# Substitutions in an antibody Fv against mouse Contactin-5

Target, a fibronectin type-III domain of mouse Contactin-5: PPGVVIVEEITESTATLSWSPATDNHSPISSYNLQARSPFSLGWQTVKTVPEVITGDMESAMAVDLNPWVEYEFRVVATNPIGTGDPSIPSRMIRTNEA

Starting Fv: VH: QVQLPESGPRLVKPSETLSLTCSVSGESIDSDNGWWTWIRQHPGKGLEWIGNIYGSGSTNYSPSLKTRLTISIDTSKNQFYLRLNSATAADTAVYYCARIERYYDSDGRLVYTMGVWGQGTTVTVSS VL: DIVMTQSPLSLPVTPGEPASISCRSSQSLVDSDGRSFVDWYLQKPGQSPQLLIYLVSKRASGVPDRFSGSGSGTYFTLKISRVEAEDVGVYYCMQAFLDPPTFGQGTKVEIK

Predicted starting complex, target first:
């Protein structure tokens, strides 16, 4: 799985996140899927990101369209041609800024 | 104490819009980052989550209903609403509103539950 | 969507005896931090559902200690150590691990 997600910056509607690449299992990582958990979603849900597609060579992305003043946890899941790996350990809980 | 009575028509014709109201009493609907939920219960299928709305108006919808579903909020009336377009017999159910409760576990992580439920209102979709 | 499968679907009980209800998920519900997001609800006759257990094993406020929950991975259990007449109703498990949250089909507990 990828390393734990680190929250670099936060606004009222975005969070800039980074992670250590997943260990490849003799197959290069194709993409990452960024997910968040909040009272809004009740469970893990894919969030919209910039860039929209997170390629396997990337180690950072920005979650967008977040709700202001809401606690979020983030995780990433790596996918290669063989399948989808186990999720990262979630980030520390953060709260978006007030609008 | 928070109470969540549901109201709306008991009979809806096929293809028409199912519309329900949840009236919140005992707290302001936008207080403490209020998180409000619709759930329904089919006689033969049990409970199904429909969607959530946050006090600011942001929504999260069940994927199976998303294309027909609108949940909205009116903070001045302390109410939130369910609209489900193009009703079919499969939408016949008891509809509940609920409040999502937020707690922290011993490690400081958030825990979400549906701790307060309305009494339910039966909607039948029939010709 | 994650499918939650309950067993049994009908559970006749004698007051004073123990009862056990299981819930199996179509995939693991254990988060990378070790938590599982499984709740249990009871719907007594003529009432709306009420929360009994959250986070697999934690009792909601006012829930008697005869109710206990356990499990991990794909298999979760609700136990009633000594069933009372007021415990009749339909029990539902629910996962809040992946969106959308989903419920089991229910277990009807009734006095035999």
């Amino acid at each position: 799985p990828p390393g734990v997600v680190i929250v670099e910056e936060i606004t009222e509607s975005t969070a800039t996140l980074s992670w250590s690449p997943a260990t490849d299992n003799h197959s290069p990582i194709s993409s990452y899927n960024l997910q968040a958990r909040s009272p809004f979603s009740l469970g893990w849900q894919t969030v919209k990101t910039v860039p929209e597609v997170i390629t396997g060579d990337m180690e950072s992305a920005m979650a967008v369209d977040l709700n202001p003043w809401v606690e979020y946890e983030f995780r990433v899941v790596a996918t290669n041609p063989i399948g989808t790996g186990d999720p990262s350990i979630p980030s520390r809980m953060i709260r978006t800024n007030e609008a | 104490q928070v109470q969540l009575p549901e109201s709306g028509p008991r009979l809806v014709k096929p293809s028409e819009t199912l519309s329900l109201t949840c009236s919140v009493s005992g707290e302001s609907i936008d207080s403490d980052n209020g998180w409000w939920t619709w759930i329904r219960q089919h006689p033969g299928k049990g409970l199904e989550w429909i969607g959530n709305i946050y006090g600011s108006g942001s929504t999260n919808y069940s994927p199976s209903l998303k294309t027909r579903l609108t949940i909205s909020i009116d903070t001045s009336k302390n109410q939130f609403y369910l609209r489900l377009n193009s009703a079919t017999a499969a939408d016949t159910a008891v509809y509940y509103c609920a409040r999502i409760e937020r707690y922290y576990d011993s490690d400081g992580r958030l825990v979400y539950t549906m701790g307060v439920w309305g009494q339910g209102t039966t909607v039948t979709v029939s010709s | 969507d994650i499918v939650m499968t309950q067993s049994p679907l009908s559970l006749p009980v004698t007051p004073g005896e123990p009862a056990s209800i299981s819930c199996r998920s179509s995939q693991s519900l254990v988060d990378s931090d070790g938590r599982s997001f499984v709740d249990w609800y009871l719907q007594k006759p003529g009432q709306s559902p009420q929360l009994l257990i959250y986070l697999v094993s934690k009792r909601a406020s006012g829930v008697p200690d005869r109710f206990s929950g356990s499990g991990s991975g794909t298999y979760f259990t609700l136990k009633i150590s000594r069933v009372e007449a007021e415990d009749v109703g339909v029990y539902y498990c629910m996962q809040a691990f992946l969106d959308p949250p989903t419920f089991g089909q229910g277990t009807k507990v009734e006095i035999k």

The site spans strands and loops of the target. The stretch from Arg37 to Gln45 includes the nonpolar Pro39, Phe40, Leu42 and Trp44. A second stretch runs from Asn67 through Trp69 and Val70 to the charged Glu71, Glu73 and Arg75, and a third covers Pro87 to Pro90, Met93 and Arg95.

Antibody residues are marked HC (heavy chain) or LC (light chain), and unmarked residues belong to the target. Numbering is sequential along each chain. Each candidate is built from and compared with the incumbent, the best design so far. Every structure and every effect on binding here comes from a computational prediction, not a measurement.

## HC Y104P

HC Tyr104, in CDR-H3, only grazes Glu71 and Met93. What happens when proline takes its place?

Result: The substitution is predicted to improve binding, and the candidate becomes the incumbent. HC Pro104 has no steady target contact, while HC Asp32 now packs against Trp69. Proline restricts the backbone and may favor a useful loop shape, though the contacts alone do not establish that.

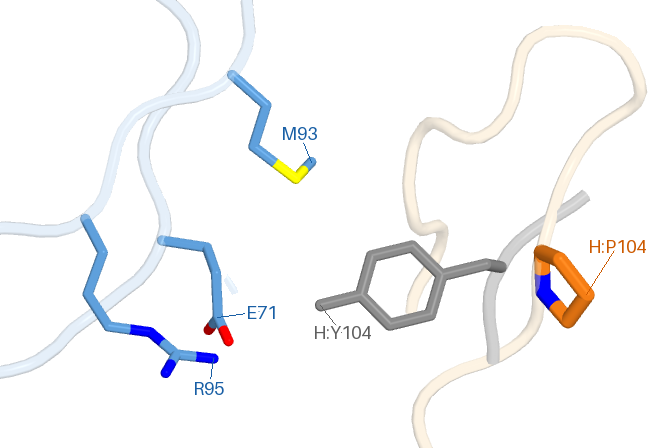
HC Y104P near Glu71, Met93 and Arg95, with the old side chain in gray, the new one in orange and target residues in blue. Here and below, any dashes link polar atoms that lie close in one sampled model; only those that persist from model to model count as bonds in the text.

## HC Y54F + HC Y112R

HC Tyr54, in CDR-H2, rests on Asn67 and Val70 and hydrogen-bonds to the Pro68 backbone. HC Tyr112, in CDR-H3, lies against Arg37, Ser38 and Pro39. How does the Fv fare with phenylalanine at the first position and arginine at the second?

Result: This candidate scores far below the incumbent, and the model cannot place it reliably on the target. Phenylalanine lacks the hydroxyl that probably bonds to Pro68, and arginine could bring positive charge close to Arg37. Either or both may be responsible.

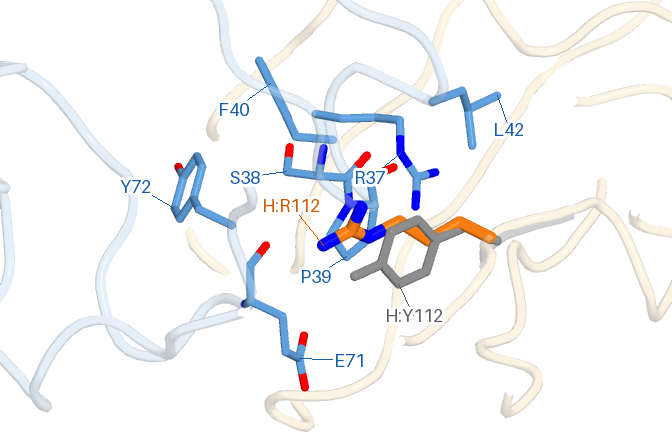
HC Y112R, with the variant laid onto the earlier design's pose, near Arg37, Ser38, Pro39 and Leu42.

## HC S58L

HC Ser58, in CDR-H2, touches Phe40 and hydrogen-bonds to Asn67. What does leucine do here?

Result: Leucine is predicted to impair binding. It packs against both residues but cannot make the side-chain hydrogen bond, and HC Tyr54 loses its bond to the Pro68 backbone. Added nonpolar bulk apparently does not repay the lost polar contacts.

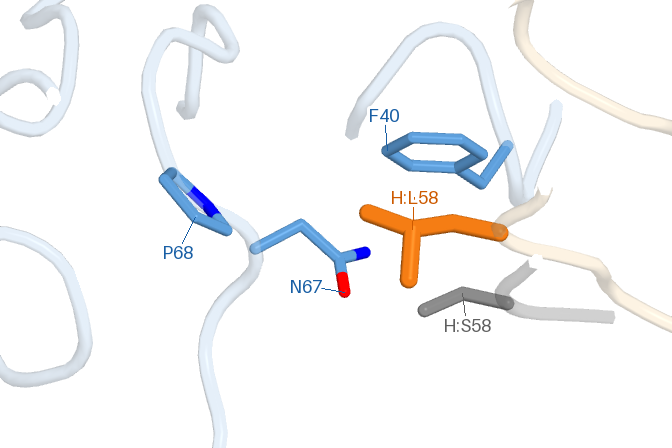
HC S58L beside Phe40, Asn67 and Pro68.

## HC W35M

HC Trp35, in CDR-H1, packs against Pro39, Phe40 and Val70. Can methionine fill the same role?

Result: The candidate falls far below the incumbent, with no trustworthy bound arrangement. Methionine is also hydrophobic, but it is slimmer and more flexible. This patch probably needs the broad, rigid face of the indole ring.

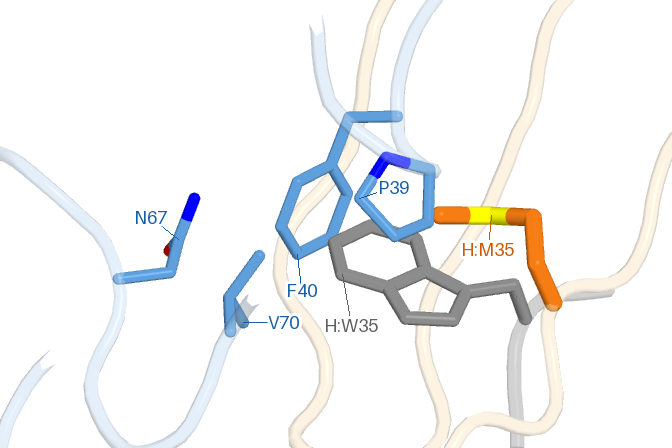
HC W35M with Pro39, Phe40, Asn67 and Val70.

## LC D33N

LC Asp33, in CDR-L1, touches Pro90 and sits near Glu73, which is also negative. What follows from swapping it for neutral asparagine?

Result: Predicted binding is essentially unchanged, so the incumbent stays. LC Asn33 keeps the Pro90 contact and removes the like-charge pairing, but LC Asp31 loses its contacts with Trp44 and its salt bridge to Arg75. The gain and the losses may cancel.

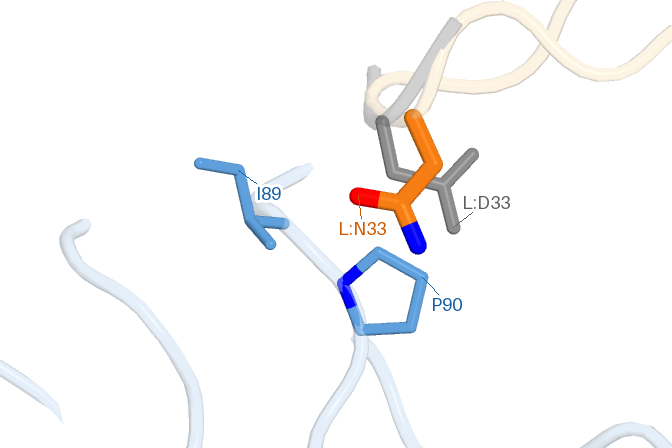
LC D33N next to Ile89 and Pro90.

## LC F37H

LC Phe37, in CDR-L1, packs against the target's Arg37. How does histidine compare?

Result: Histidine scores below the incumbent. It leaves Arg37 and only brushes Leu42. LC Asp31 gains a salt bridge to Arg37, but HC Arg109 comes near that same positive charge, and hydrogen bonds from HC Leu110 to Arg37 and HC Asp32 to Trp69 disappear. The larger, less polar phenyl ring likely holds the arginine in a better position.

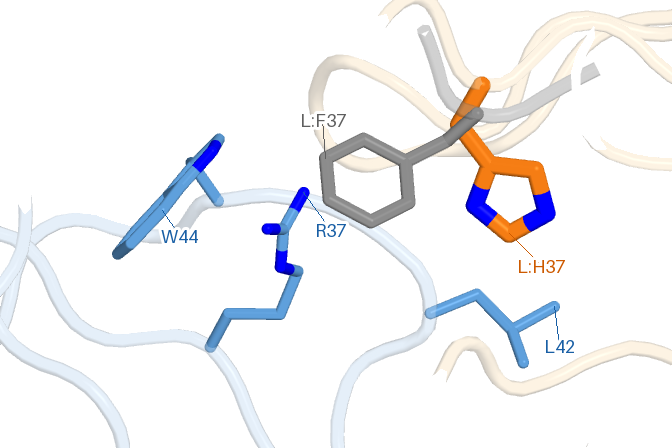
LC F37H with the target's Arg37, Leu42 and Trp44.

## HC R109Y + LC D31V

HC Arg109, in CDR-H3, forms a salt bridge with Glu73. LC Asp31, in CDR-L1, forms one with Arg75 and both packs against and hydrogen-bonds to Trp44. What if they become tyrosine and valine, respectively?

Result: The pair is predicted to impair binding severely, and no dependable pose emerges. Removing complementary charges from both chains is a plausible cause, but the effects of the two substitutions cannot be separated.

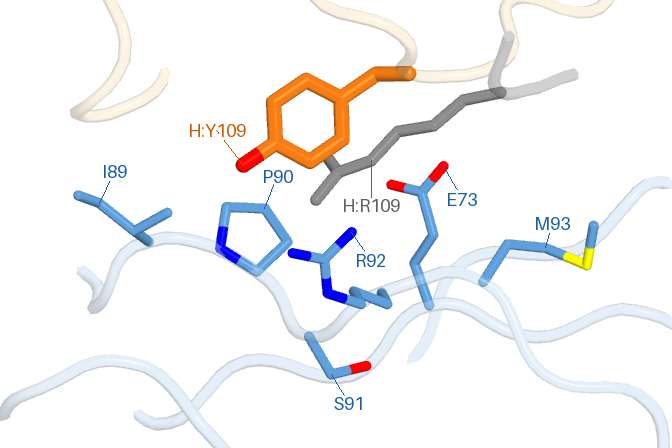
HC R109Y near Glu73, Pro90 and Met93.

## LC S32N

LC Ser32, in CDR-L1, hydrogen-bonds to the Pro87 backbone and touches Ile89. Does asparagine make a difference?

Result: The candidate scores about level with the incumbent and is not kept. LC Asn32 makes the same contacts, suggesting that either small polar side chain serves here.

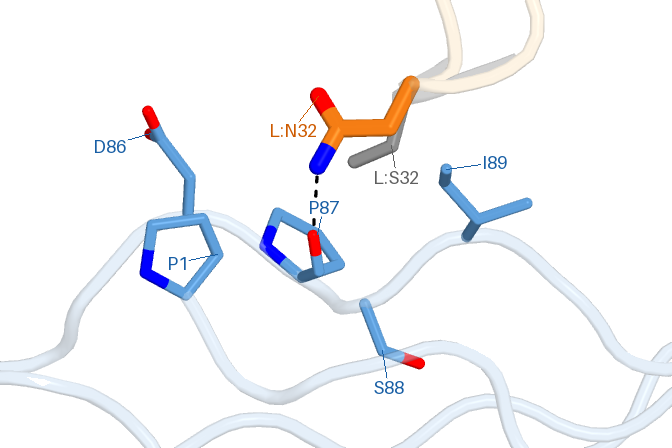
LC S32N beside Pro87, Ser88 and Ile89.

## LC A96Q + LC F97Y

In CDR-L3, LC Ala96 makes only slight contact with Leu42 and Gly43. LC Phe97 packs against Trp44 and shares a backbone-to-backbone hydrogen bond with it. What do glutamine and tyrosine do at these positions?

Result: Together they are predicted to improve binding greatly, and this candidate is the new incumbent. LC Gln96 hydrogen-bonds to Arg37. LC Tyr97 preserves the Trp44 contacts and adds a hydrogen bond to Arg75. Giving the arginines polar partners without sacrificing aromatic packing probably explains the gain, although neither substitution is tested alone.

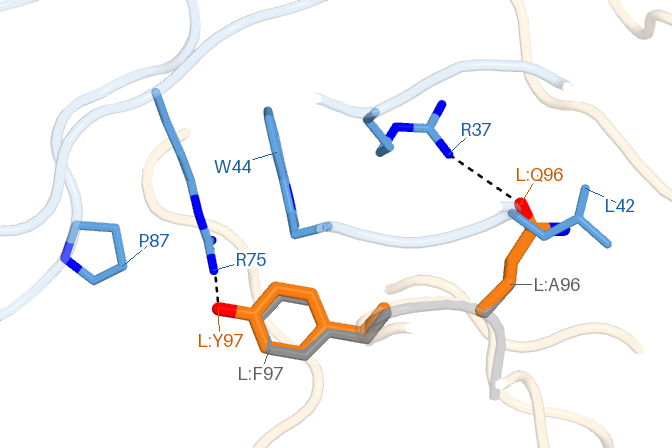
LC A96Q + LC F97Y among Arg37, Leu42, Trp44 and Arg75.

## LC Y97Q

LC Tyr97 now packs against Trp44, bonds to its backbone and hydrogen-bonds to Arg75. How does glutamine perform in its place?

Result: It scores below the incumbent. Only the backbone bond to Trp44 survives, and LC Gln96 also loses its bond to Arg37. Polarity alone seems insufficient, since the ring likely supplies both the packing and the reach to Arg75.

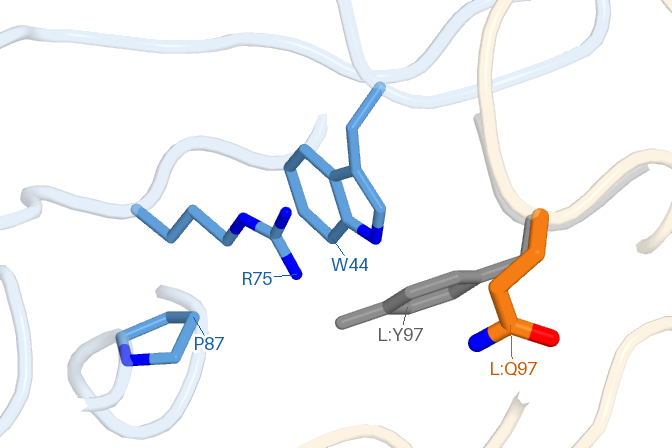
LC Y97Q with Trp44, Arg75 and Pro87.

## HC G108S

HC Gly108, in CDR-H3, has no consistent contact with the target. What comes of giving it a serine side chain?

Result: Predicted binding hardly moves, and glycine stays. HC Ser108 just skims Met93, probably too lightly to matter.

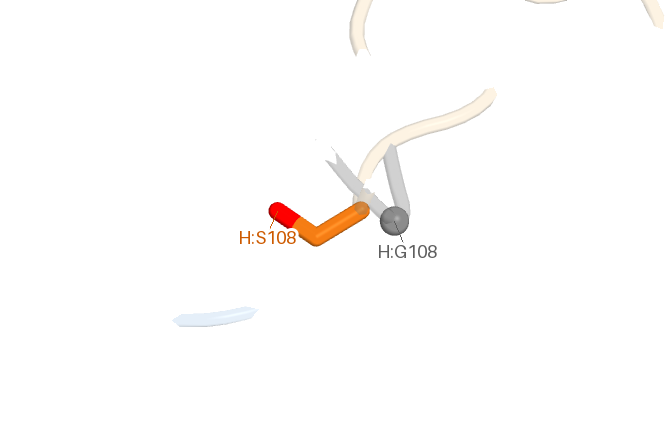
HC G108S, with no target residue close enough to be drawn.

## HC N52K

HC Asn52, in CDR-H2, hydrogen-bonds to the Phe40 backbone. What is the effect of the longer, charged lysine?

Result: The substitution is predicted to impair binding. HC Lys52 bonds to the backbones of Pro39 and Phe40 and packs against Phe40, while HC Asn60 loses a hydrogen bond to Gln45. Despite the added contacts, fitting a long, charged side chain into this space may be costly.

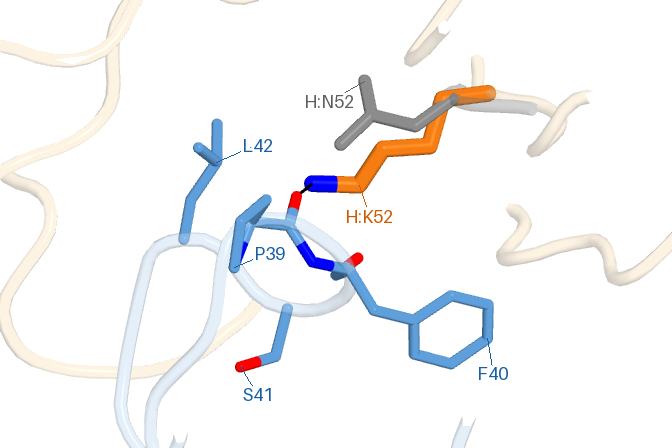
HC N52K against Pro39, Phe40, Ser41 and Leu42.

## LC D99M

LC Asp99, in CDR-L3, hydrogen-bonds to Gln45 and pairs its backbone with that of Trp44. Where does methionine leave the design?

Result: The candidate scores above the incumbent and replaces it. LC Met99 keeps the backbone bond and trades the Gln45 hydrogen bond for packing along Ser41, Gly43 and Gln45. HC Arg102 also ends up near the like-charged Arg95. A flexible, uncharged side chain probably covers this loop better and costs less to take out of water.

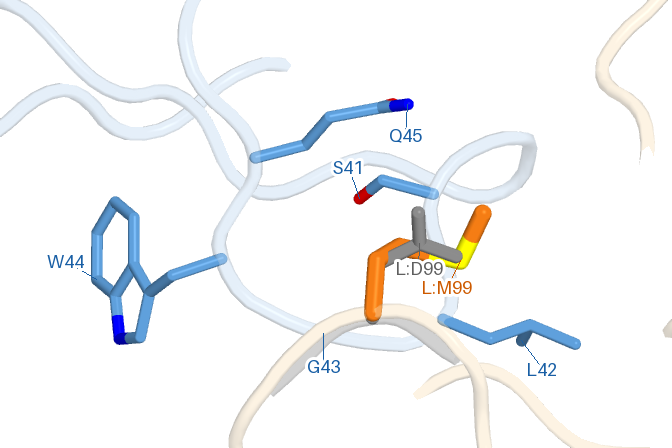
LC D99M along the target loop from Ser41 to Gln45.

## HC Y112D + LC S32A

HC Tyr112 now rests on Ser38 and Pro39, while LC Ser32 bonds to the Pro87 backbone and touches Ile89. What happens with aspartate and alanine, respectively?

Result: The pair scores about the same as the incumbent and is not carried forward. HC Asp112 still touches Pro39, and LC Ala32 touches Ile89 without the hydrogen bond. LC Asp31 gains contact with Pro90, and LC Arg35 is no longer close to Arg37. Neither original side chain looks essential, though opposing effects could be hidden.

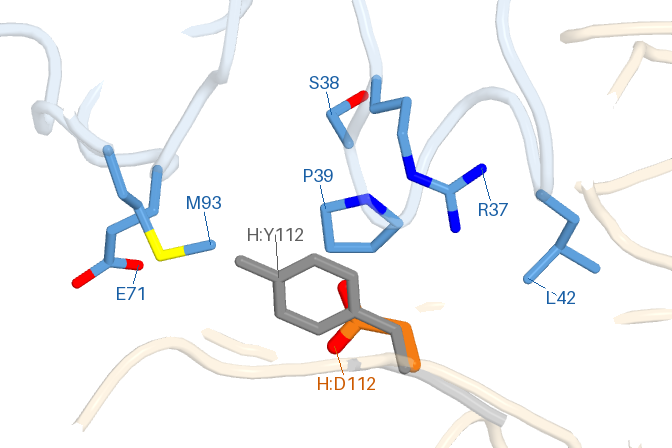
HC Y112D near Arg37, Ser38 and Pro39.

## LC M99K

LC Met99 lies along Ser41, Gly43 and Gln45 and shares a backbone bond with Trp44. How does lysine, of similar length, compare?

Result: Lysine is predicted to impair binding. It keeps the backbone bond and both touches and hydrogen-bonds to Gln45, but loses Ser41 and Gly43. Aspartate and lysine each bond to Gln45 yet score below methionine, which suggests that uncharged packing is worth more here.

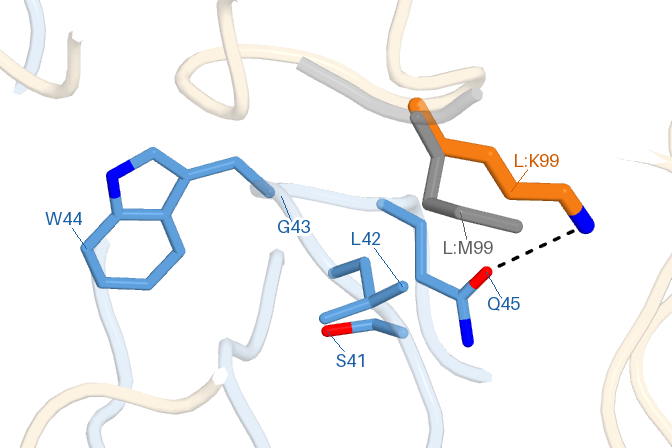
LC M99K beside Ser41, Gly43, Trp44 and Gln45.

## LC D33Y

LC Asp33 still touches Pro90 and sits close to Glu73. What does a large aromatic side chain do here?

Result: There is no appreciable change in predicted binding, and the incumbent stands. LC Tyr33 packs against Pro90, the like-charge pairing goes, and HC Arg109 gains packing on Glu73. As with asparagine, LC Asp31 loses its Trp44 and Arg75 contacts, which may offset any benefit.

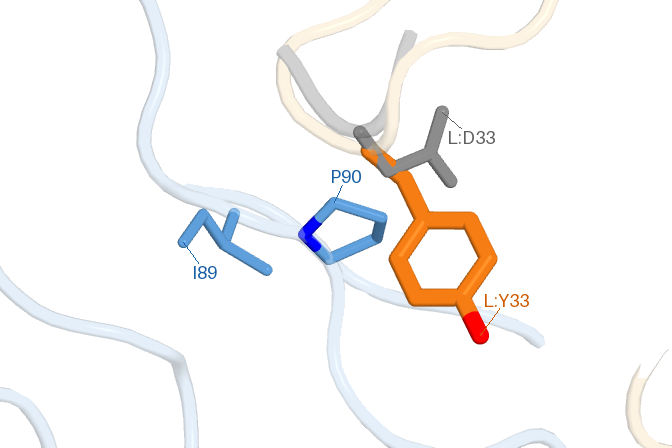
LC D33Y next to Ile89 and Pro90.

## HC D32E

HC Asp32, in CDR-H1, packs against Trp69 and hydrogen-bonds to it. Does the extra length of glutamate matter?

Result: Candidate and incumbent score about evenly, so aspartate remains. HC Glu32 keeps the Trp69 contacts and comes near the negative Glu98. The longer reach appears to find no useful new partner.

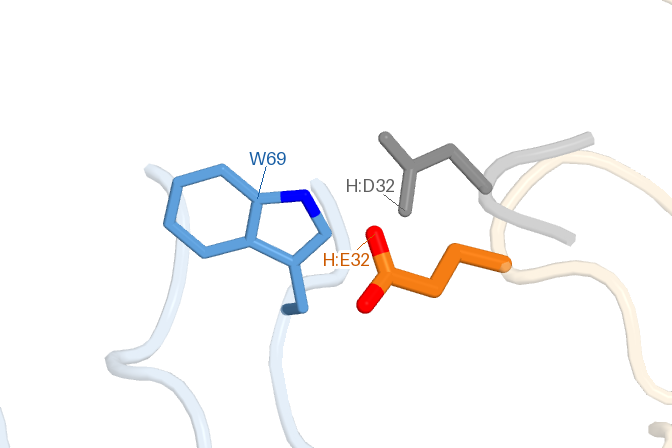
HC D32E beside Trp69.

## HC N52H

HC Asn52 holds its hydrogen bond to the Phe40 backbone. How does histidine fare in that spot?

Result: The candidate scores below the incumbent. HC His52 retains the bond and adds packing on Phe40, so the contacts do not explain the drop. Since lysine also scores lower, the position may prefer a compact side chain.

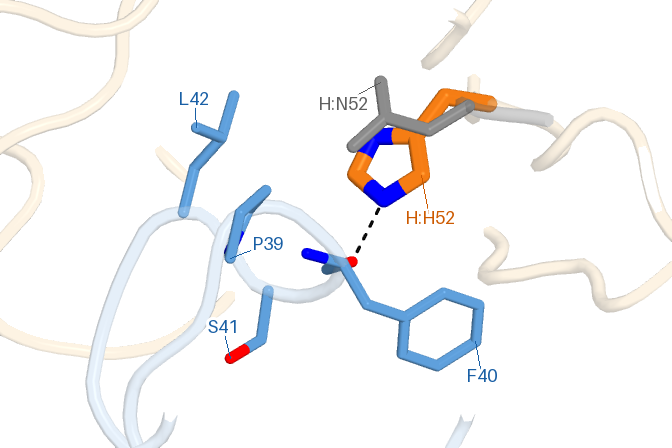
HC N52H with Pro39, Phe40, Ser41 and Leu42.

## The final design

The best design overall carries HC Y104P + LC A96Q + LC F97Y + LC D99M. It scores far above the starting Fv, and its interface is predicted with confidence. In this last model LC Gln96 packs against Leu42, so its earlier hydrogen bond to Arg37 is not a constant feature.

Final Fv: VH: QVQLPESGPRLVKPSETLSLTCSVSGESIDSDNGWWTWIRQHPGKGLEWIGNIYGSGSTNYSPSLKTRLTISIDTSKNQFYLRLNSATAADTAVYYCARIERYPDSDGRLVYTMGVWGQGTTVTVSS VL: DIVMTQSPLSLPVTPGEPASISCRSSQSLVDSDGRSFVDWYLQKPGQSPQLLIYLVSKRASGVPDRFSGSGSGTYFTLKISRVEAEDVGVYYCMQQYLMPPTFGQGTKVEIK

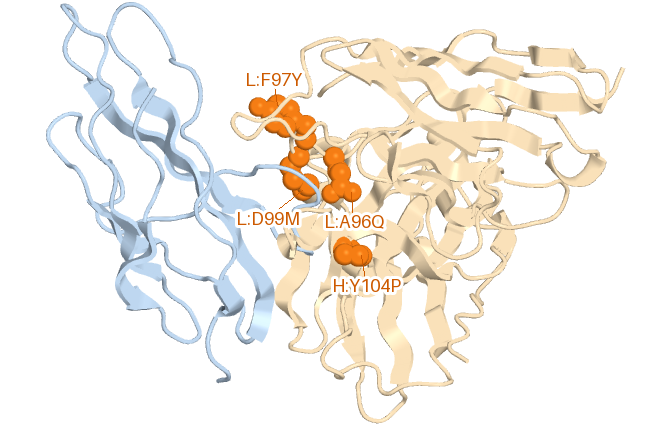
The whole final complex, with the target in pale blue, the binder in pale orange and the side chains that differ from the start as orange spheres.

## What does this target want from a binder?

The predictions favor close coverage of the stretch from Arg37 to Gln45. That means a broad aromatic ring at HC 35 against Pro39 and Phe40, phenylalanine at LC 37 against Arg37, and an uncharged, flexible side chain such as methionine at LC 99. At LC 97 they favor an aromatic ring on Trp44, with tyrosine also reaching Arg75, alongside glutamine at LC 96. Both LC 97 and LC 99 bond to Trp44 through their backbones.

Around Phe40, small polar residues do best among those tried: asparagine at HC 52 for the Phe40 backbone and serine at HC 58 for Asn67. Proline is favored at HC 104, perhaps for loop shape. HC Tyr54 and the salt bridges from HC Arg109 to Glu73 and LC Asp31 to Arg75 are prudent to keep, though these residues are replaced only in paired substitutions. HC 32, HC 108, LC 32 and LC 33 tolerate the changes tried without a predicted gain.

The predictions argue against replacing the aromatic anchors with smaller or more polar side chains, adding bulk at HC 52 or HC 58, and placing a charge at LC 99.